# Side-chain choices in a minibinder against FlgB

The target is the bacterial flagellar basal body rod protein FlgB.

Target sequence: MIDHILGSDNYQLSLKLLDAAALRHQAIATNLANAETPGFKRIDLAPTFEQQLADHMRNPSNGSIDSIRPTLAQDPTARSEREDGNNVEIDRELLEMNRNALEYQFLTQYASDSIKRLKTAITGRVS

Starting binder sequence: SPEVEELVKLIFKILDASEAALDYVYERAKKKGEEKKMKKIYETSKRLILSAKKGVRTLESAL

The predicted pose of the binder on its target:
Amino acid sequence: MIDHILGSDNYQLSLKLLDAAALRHQAIATNLANAETPGFKRIDLAPTFEQQLADHMRNPSNGSIDSIRPTLAQDPTARSEREDGNNVEIDRELLEMNRNALEYQFLTQYASDSIKRLKTAITGRVS
Amino acid sequence: SPEVEELVKLIFKILDASEAALDYVYERAKKKGEEKKMKKIYETSKRLILSAKKGVRTLESAL
């Protein structure tokens, strides 16, 4: 029973999304550090991760969420490029950082609540 | 679980790196005379990173 609570699709999904959010923050930090590096192309989560995750949510019985791994890649959807070939837009990177931070707050609270529900089931106390 | 504890440590490390990158960008904006333009988004971003760290600490303490 305890393993089933921590092994639920929703809890495991939250951990996978936390891992992806961590990688996205790493990409944003790298982009900001290279905002004036000639020729630098911004990186982000590879779009295949989001597609694989969406496919899993439609058909959860068809595969293990463990096989869906977030990776970083050059962003194919970048809008503009400066004359030096750099396509980093600092204002946009900061907005994406803020969006990602909100995801952290939701996901960490969800995962924490899941663990607290498990502890309540073991001890009989609400925490 | 050891895997969740390692994930928590990784997240703290990345949030610290993101905060450092944010501070770096803001310091450069001050040197360029663009502080007023960037101040509001810097303060919002800083607050959200700190809130994210608090959330990770809550997750850590729940383990």

Every structure here is a prediction, and every effect on binding comes from computation rather than experiment.

## 1. V to Y at position 56

What happens if the binder's second helix takes the mutation V to Y at position 56? The variant ranks far worse than the starting design, which remains the baseline. Binder V56 only grazes target T108, and with tyrosine the complex cannot be modelled reliably. The large ring may simply not fit, though there are no dependable new contacts to confirm this.

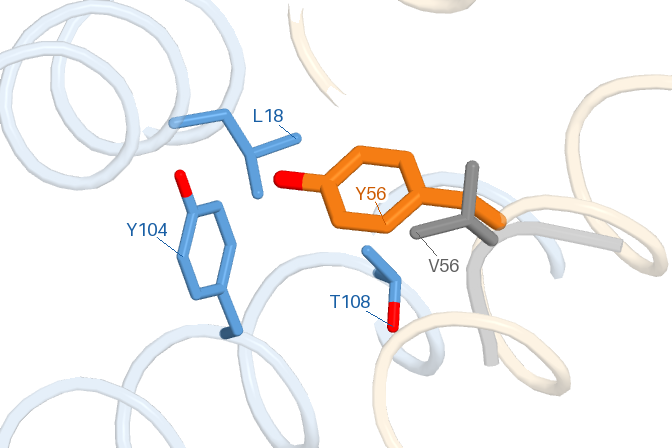
V to Y at position 56, with the old side chain in gray, the new one in orange, and target L18, Y104 and T108 in blue. These views use one predicted model apiece and draw its polar contacts as dashes; the discussion ignores those that don't recur across predictions.

## 2. L to S at position 15

How does the first helix respond to L to S at position 15? The mutation is predicted to be damaging and is set aside. The binder's leucine rests against target H25 and Y104, whereas the serine variant has no trustworthy placement. A small polar group is probably a poor substitute for a hydrocarbon surface covering those rings.

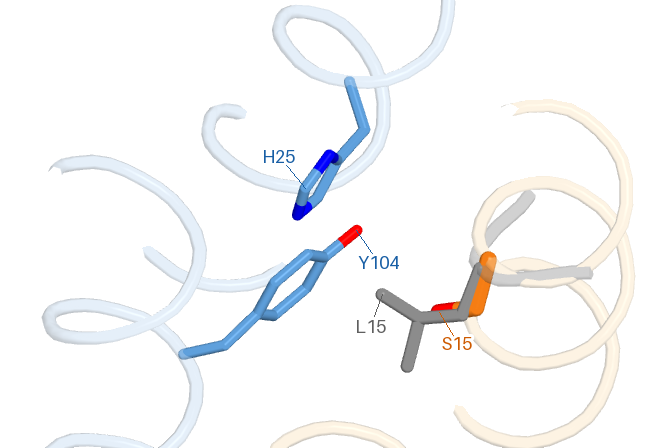
L to S at binder position 15, with target H25 and Y104.

## 3. V to G at position 25

And V to G at position 25, farther along that helix? This variant ranks worse, so valine stays. Binder V25 meets target L32 and I90, and without it the binding arrangement becomes uncertain. Glycine removes a hydrophobic side chain and tends to loosen helices, and either effect could contribute.

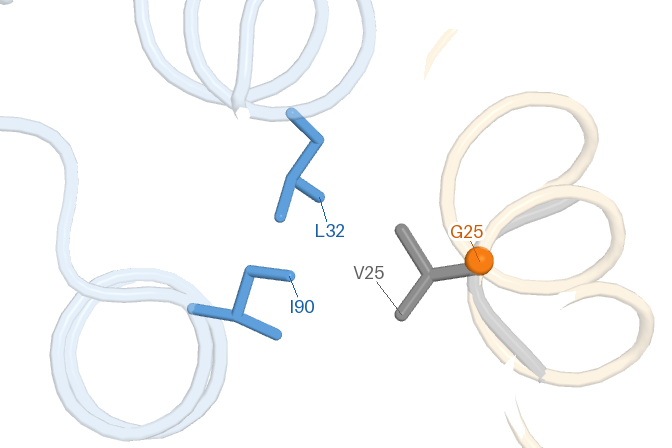
V to G at position 25, with the variant laid onto the earlier design's pose beside target L32 and I90.

## 4. I to M at position 41

Does I to M at position 41, in the second helix, make a difference? It is predicted to be tolerated, ranking about level with the baseline, and is not adopted. Isoleucine touches target L94 and L95, while methionine keeps only L94. The L95 contact therefore seems dispensable.

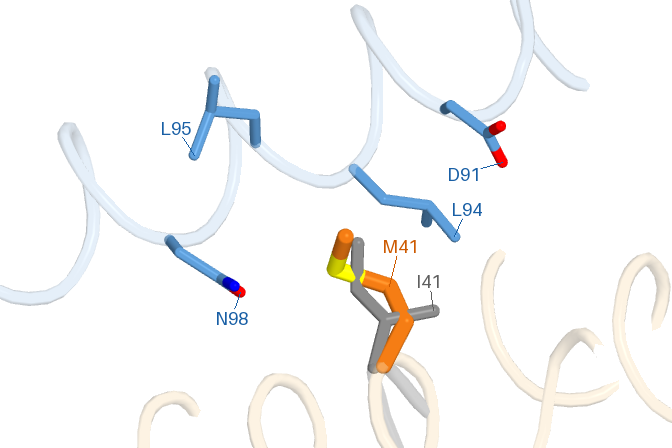
I to M at position 41, with target D91, L94, L95 and N98.

## 5. L to F at position 48

What follows from L to F at position 48? The modelled interaction gets weaker, and leucine is retained. From the binder's second helix, L48 lies against target N98 and L102. Phenylalanine leaves the complex without a reliable model, perhaps because its broad, rigid ring fits this spot poorly despite being hydrophobic.

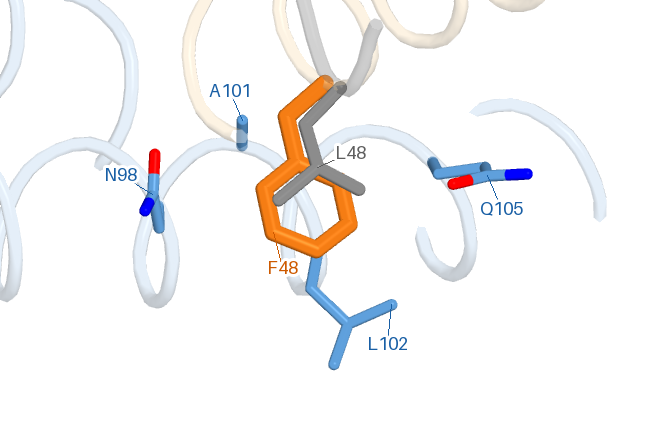
L to F at position 48, with target N98, A101, L102 and Q105.

## 6. I to K at position 41

How does a positive charge fare, with I to K at position 41? The variant ranks better and becomes the baseline. Lysine gives up isoleucine's contacts with target L94 and L95, lying instead against D91 and forming a salt bridge with it. Elsewhere, binder S18 gains a hydrogen bond to the backbone of target H25, and binder A52 meets target A101.

Since methionine, also long and flexible, brought no benefit, charge pairing is the likely explanation. A position facing hydrophobic residues can still have a charged partner within reach.

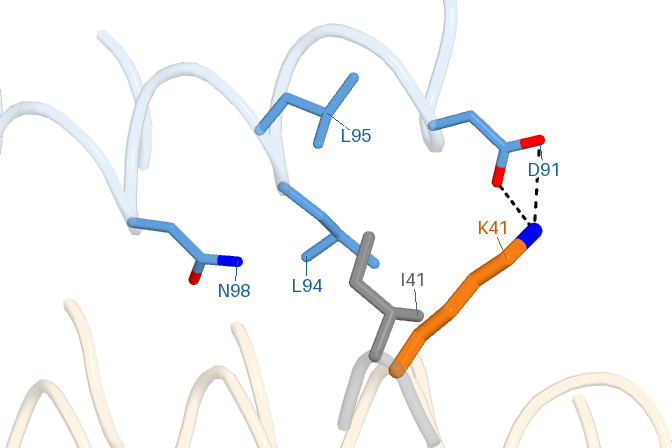
I to K at position 41, with target D91, L94, L95 and N98.

## 7. R to H at position 28

What does R to H at position 28 do in the first helix? It weakens the modelled interaction, so arginine remains. The salt bridge to target E36 gives way to simple contact, and binder A62 loses touch with target K116. Histidine is shorter and mostly uncharged at neutral pH, which probably makes it a poorer partner for this loop glutamate.

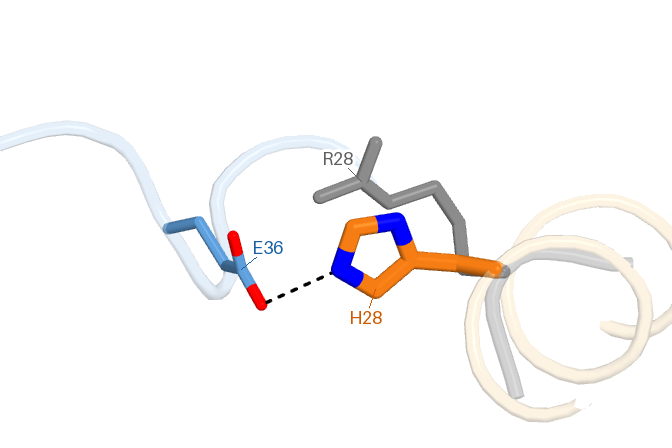
R to H at position 28, with target E36.

## 8. E to R at position 6

Would a charge reversal, E to R at position 6, shift the ranking? It stays about the same, and the baseline is kept. Neither side chain at this first-helix position engages the target consistently, which may explain the indifference. Binder V4 picks up a contact with target L15, to no evident advantage.

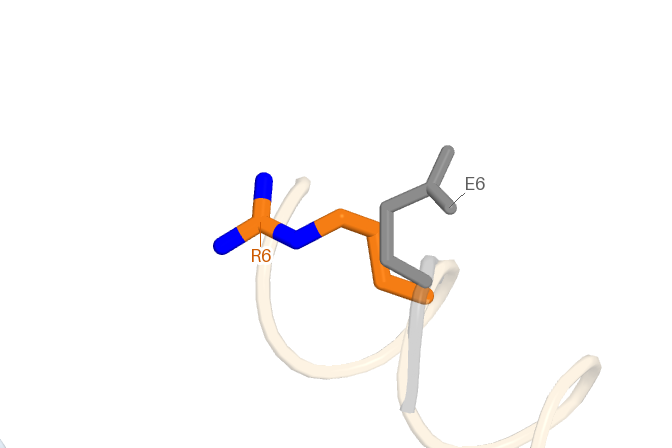
E to R at position 6, with no target residue close enough to be drawn.

## 9. L to K at position 48

What about another lysine, L to K at position 48? The mutation is predicted to be damaging and is not carried forward. Lysine still touches target N98 but loses leucine's contact with L102. Unlike at position 41, no salt bridge appears, so the hydrophobic contact seems to be surrendered without compensation.

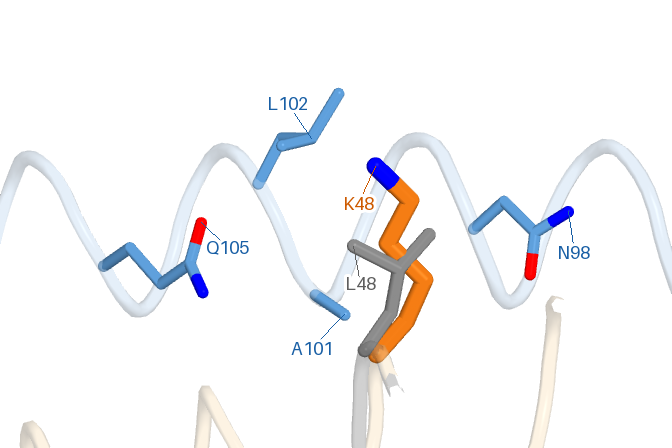
L to K at position 48, with target N98, A101, L102 and Q105.

## 10. S to G at position 51

Where does S to G at position 51 leave the design? The modelled interaction gets stronger, and glycine joins the baseline. Serine in the second helix sits against target Q105, which glycine only brushes. Removing the side chain might ease crowding, but the contacts alone do not explain the gain.

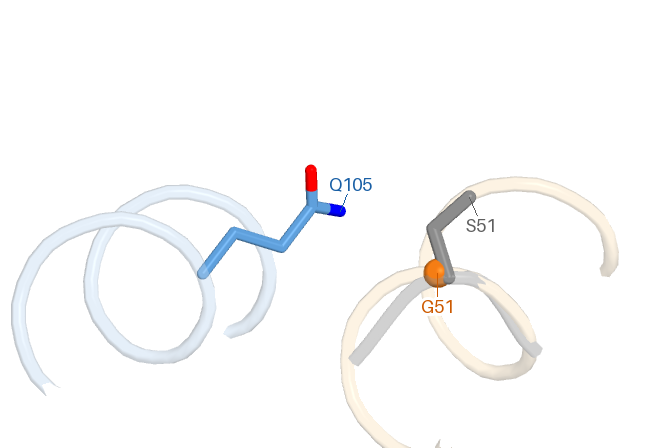
S to G at position 51, with target Q105.

## 11. I to A at position 14

How does I to A at position 14 compare? It ranks better and is carried forward. Isoleucine in the first helix spans target A22, H25 and Q26, while alanine reaches only A22. Nearby, however, binder L7 gains contacts with target L15 and L18, and binder L10 with target A22. The smaller residue plausibly lets this stretch of helix settle so that its neighbours fit better.

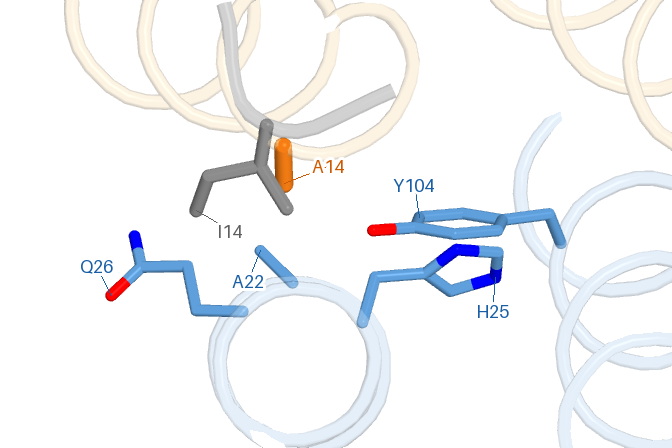
I to A at position 14, with target A22, H25, Q26 and Y104.

## 12. V to Y at position 25

What comes of an aromatic ring, through V to Y at position 25? The variant ranks worse, leaving the baseline unchanged. Tyrosine keeps valine's contact with target I90 but exchanges L32 for A35. With glycine also unfavorable, the site appears to prefer a compact hydrophobic group that reaches both L32 and I90.

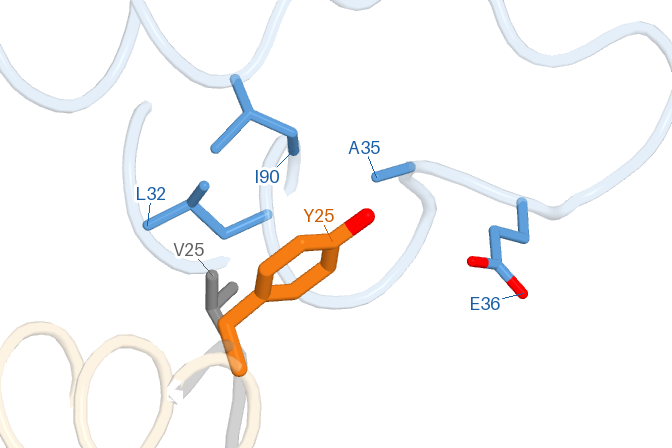
V to Y at position 25, with target L32, A35, E36 and I90.

## 13. L to I at position 48

Does swapping isomers, L to I at position 48, matter? The modelled interaction gets weaker, so leucine stays. Isoleucine preserves the baseline's contacts with target N98 and L102 and its backbone hydrogen bond to Q105. It even adds target A101, while binder S18 reaches target M97.

These contacts do not account for the decline. Alongside the phenylalanine and lysine variants, it suggests a preference for leucine's particular shape, and isoleucine's branching near the backbone is also less suited to a helix.

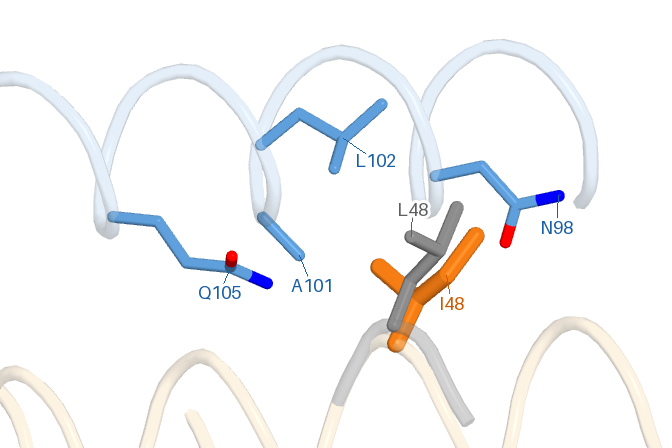
L to I at position 48, with target N98, A101, L102 and Q105.

## 14. A to I at position 21

What is the effect of A to I at position 21, in the first helix? It is predicted to be damaging, and alanine is kept. Isoleucine adds target A33 to alanine's contacts with A29 and L32, and binder S18 meets target M97. Yet S18 loses its hydrogen bond to the target H25 backbone, binder L22 parts from target M97, and binder V25 from target I90. The extra bulk seems to prop neighbouring residues away from their partners.

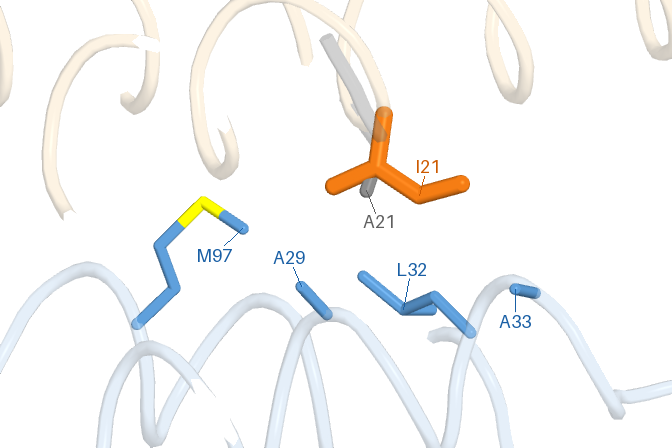
A to I at position 21, with target A29, L32, A33 and M97.

## 15. I to G at position 11

How does the first helix take I to G at position 11? The mutation is predicted to be advantageous and enters the baseline. Isoleucine lies against target L18 and Y104, whereas glycine just skims Y104. Binder V4 now meets target L15, binder V56 meets target Y104, and binder G51 makes a backbone hydrogen bond to target Q105. In exchange, binder L7 loses target L18, and binder S18 its close packing with target H25. The freed space may allow both helices to seat more favorably overall.

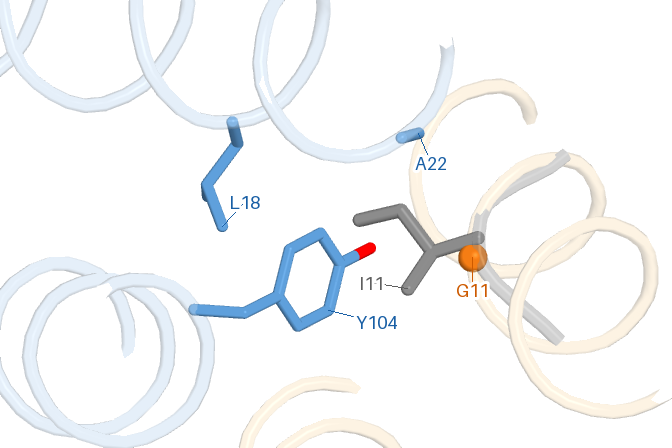
I to G at position 11, with target L18, A22 and Y104.

## 16. S to F at position 18

Which way does S to F at position 18 move the design? It ranks worse, and serine is retained. This first-helix serine hydrogen-bonds with target H25, including its backbone. Phenylalanine replaces that bonding with packing against target H25, I28 and M97. Binder I49 loses its own contact with M97, although binder T58 gains a backbone hydrogen bond to target S112. The ring apparently does not repay the interactions it displaces.

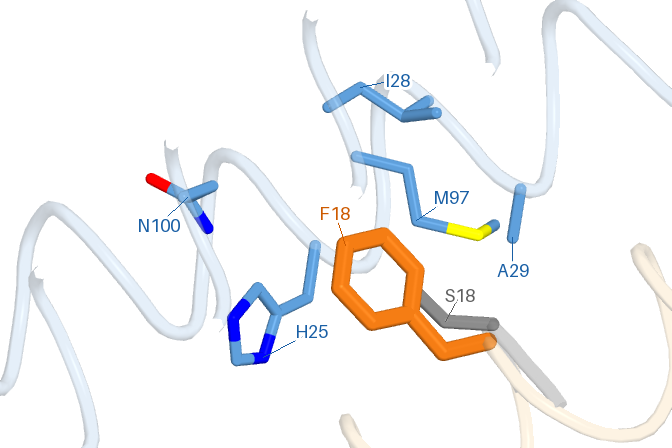
S to F at position 18, with target H25, I28, A29, M97 and N100.

## The resulting design

The best design is the variant from trial 15, which ranks far better than the start and has a confidently predicted interface. It carries I to G at position 11, I to A at position 14, I to K at position 41 and S to G at position 51.

Final binder sequence: SPEVEELVKLGFKALDASEAALDYVYERAKKKGEEKKMKKKYETSKRLILGAKKGVRTLESAL

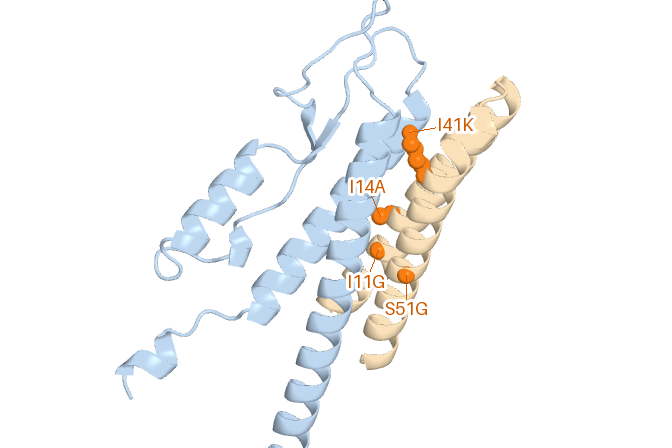
The whole final complex, with the target in pale blue, the binder in pale orange, and side chains that differ from the start as orange spheres.

## What FlgB wants from a binder

The predictions favor moderately sized aliphatic side chains along both binder helices: L15 against target H25 and Y104, V25 against target L32 and I90, L48 against target N98 and L102, and V56 beside target Y104. Binder L59 and A62 extend the modelled interface along the target helix from T108 to K119, though neither was varied.

Among polar residues, they favor positive side chains at binder positions 28 and 41, paired with target E36 and D91, with binder K32 also reaching E36. At binder position 18, they prefer a small hydrogen-bonding partner for target H25.

Small residues are favored elsewhere in the binder: glycine at 11 and 51, and alanine at 14 and 21. The predictions argue against the aromatic replacements tried at 18, 25, 48 and 56, against stripping down the side chains at 15 and 25, and against lysine or isoleucine at 48. An added local contact appears worthwhile only if the rest of the interface still fits.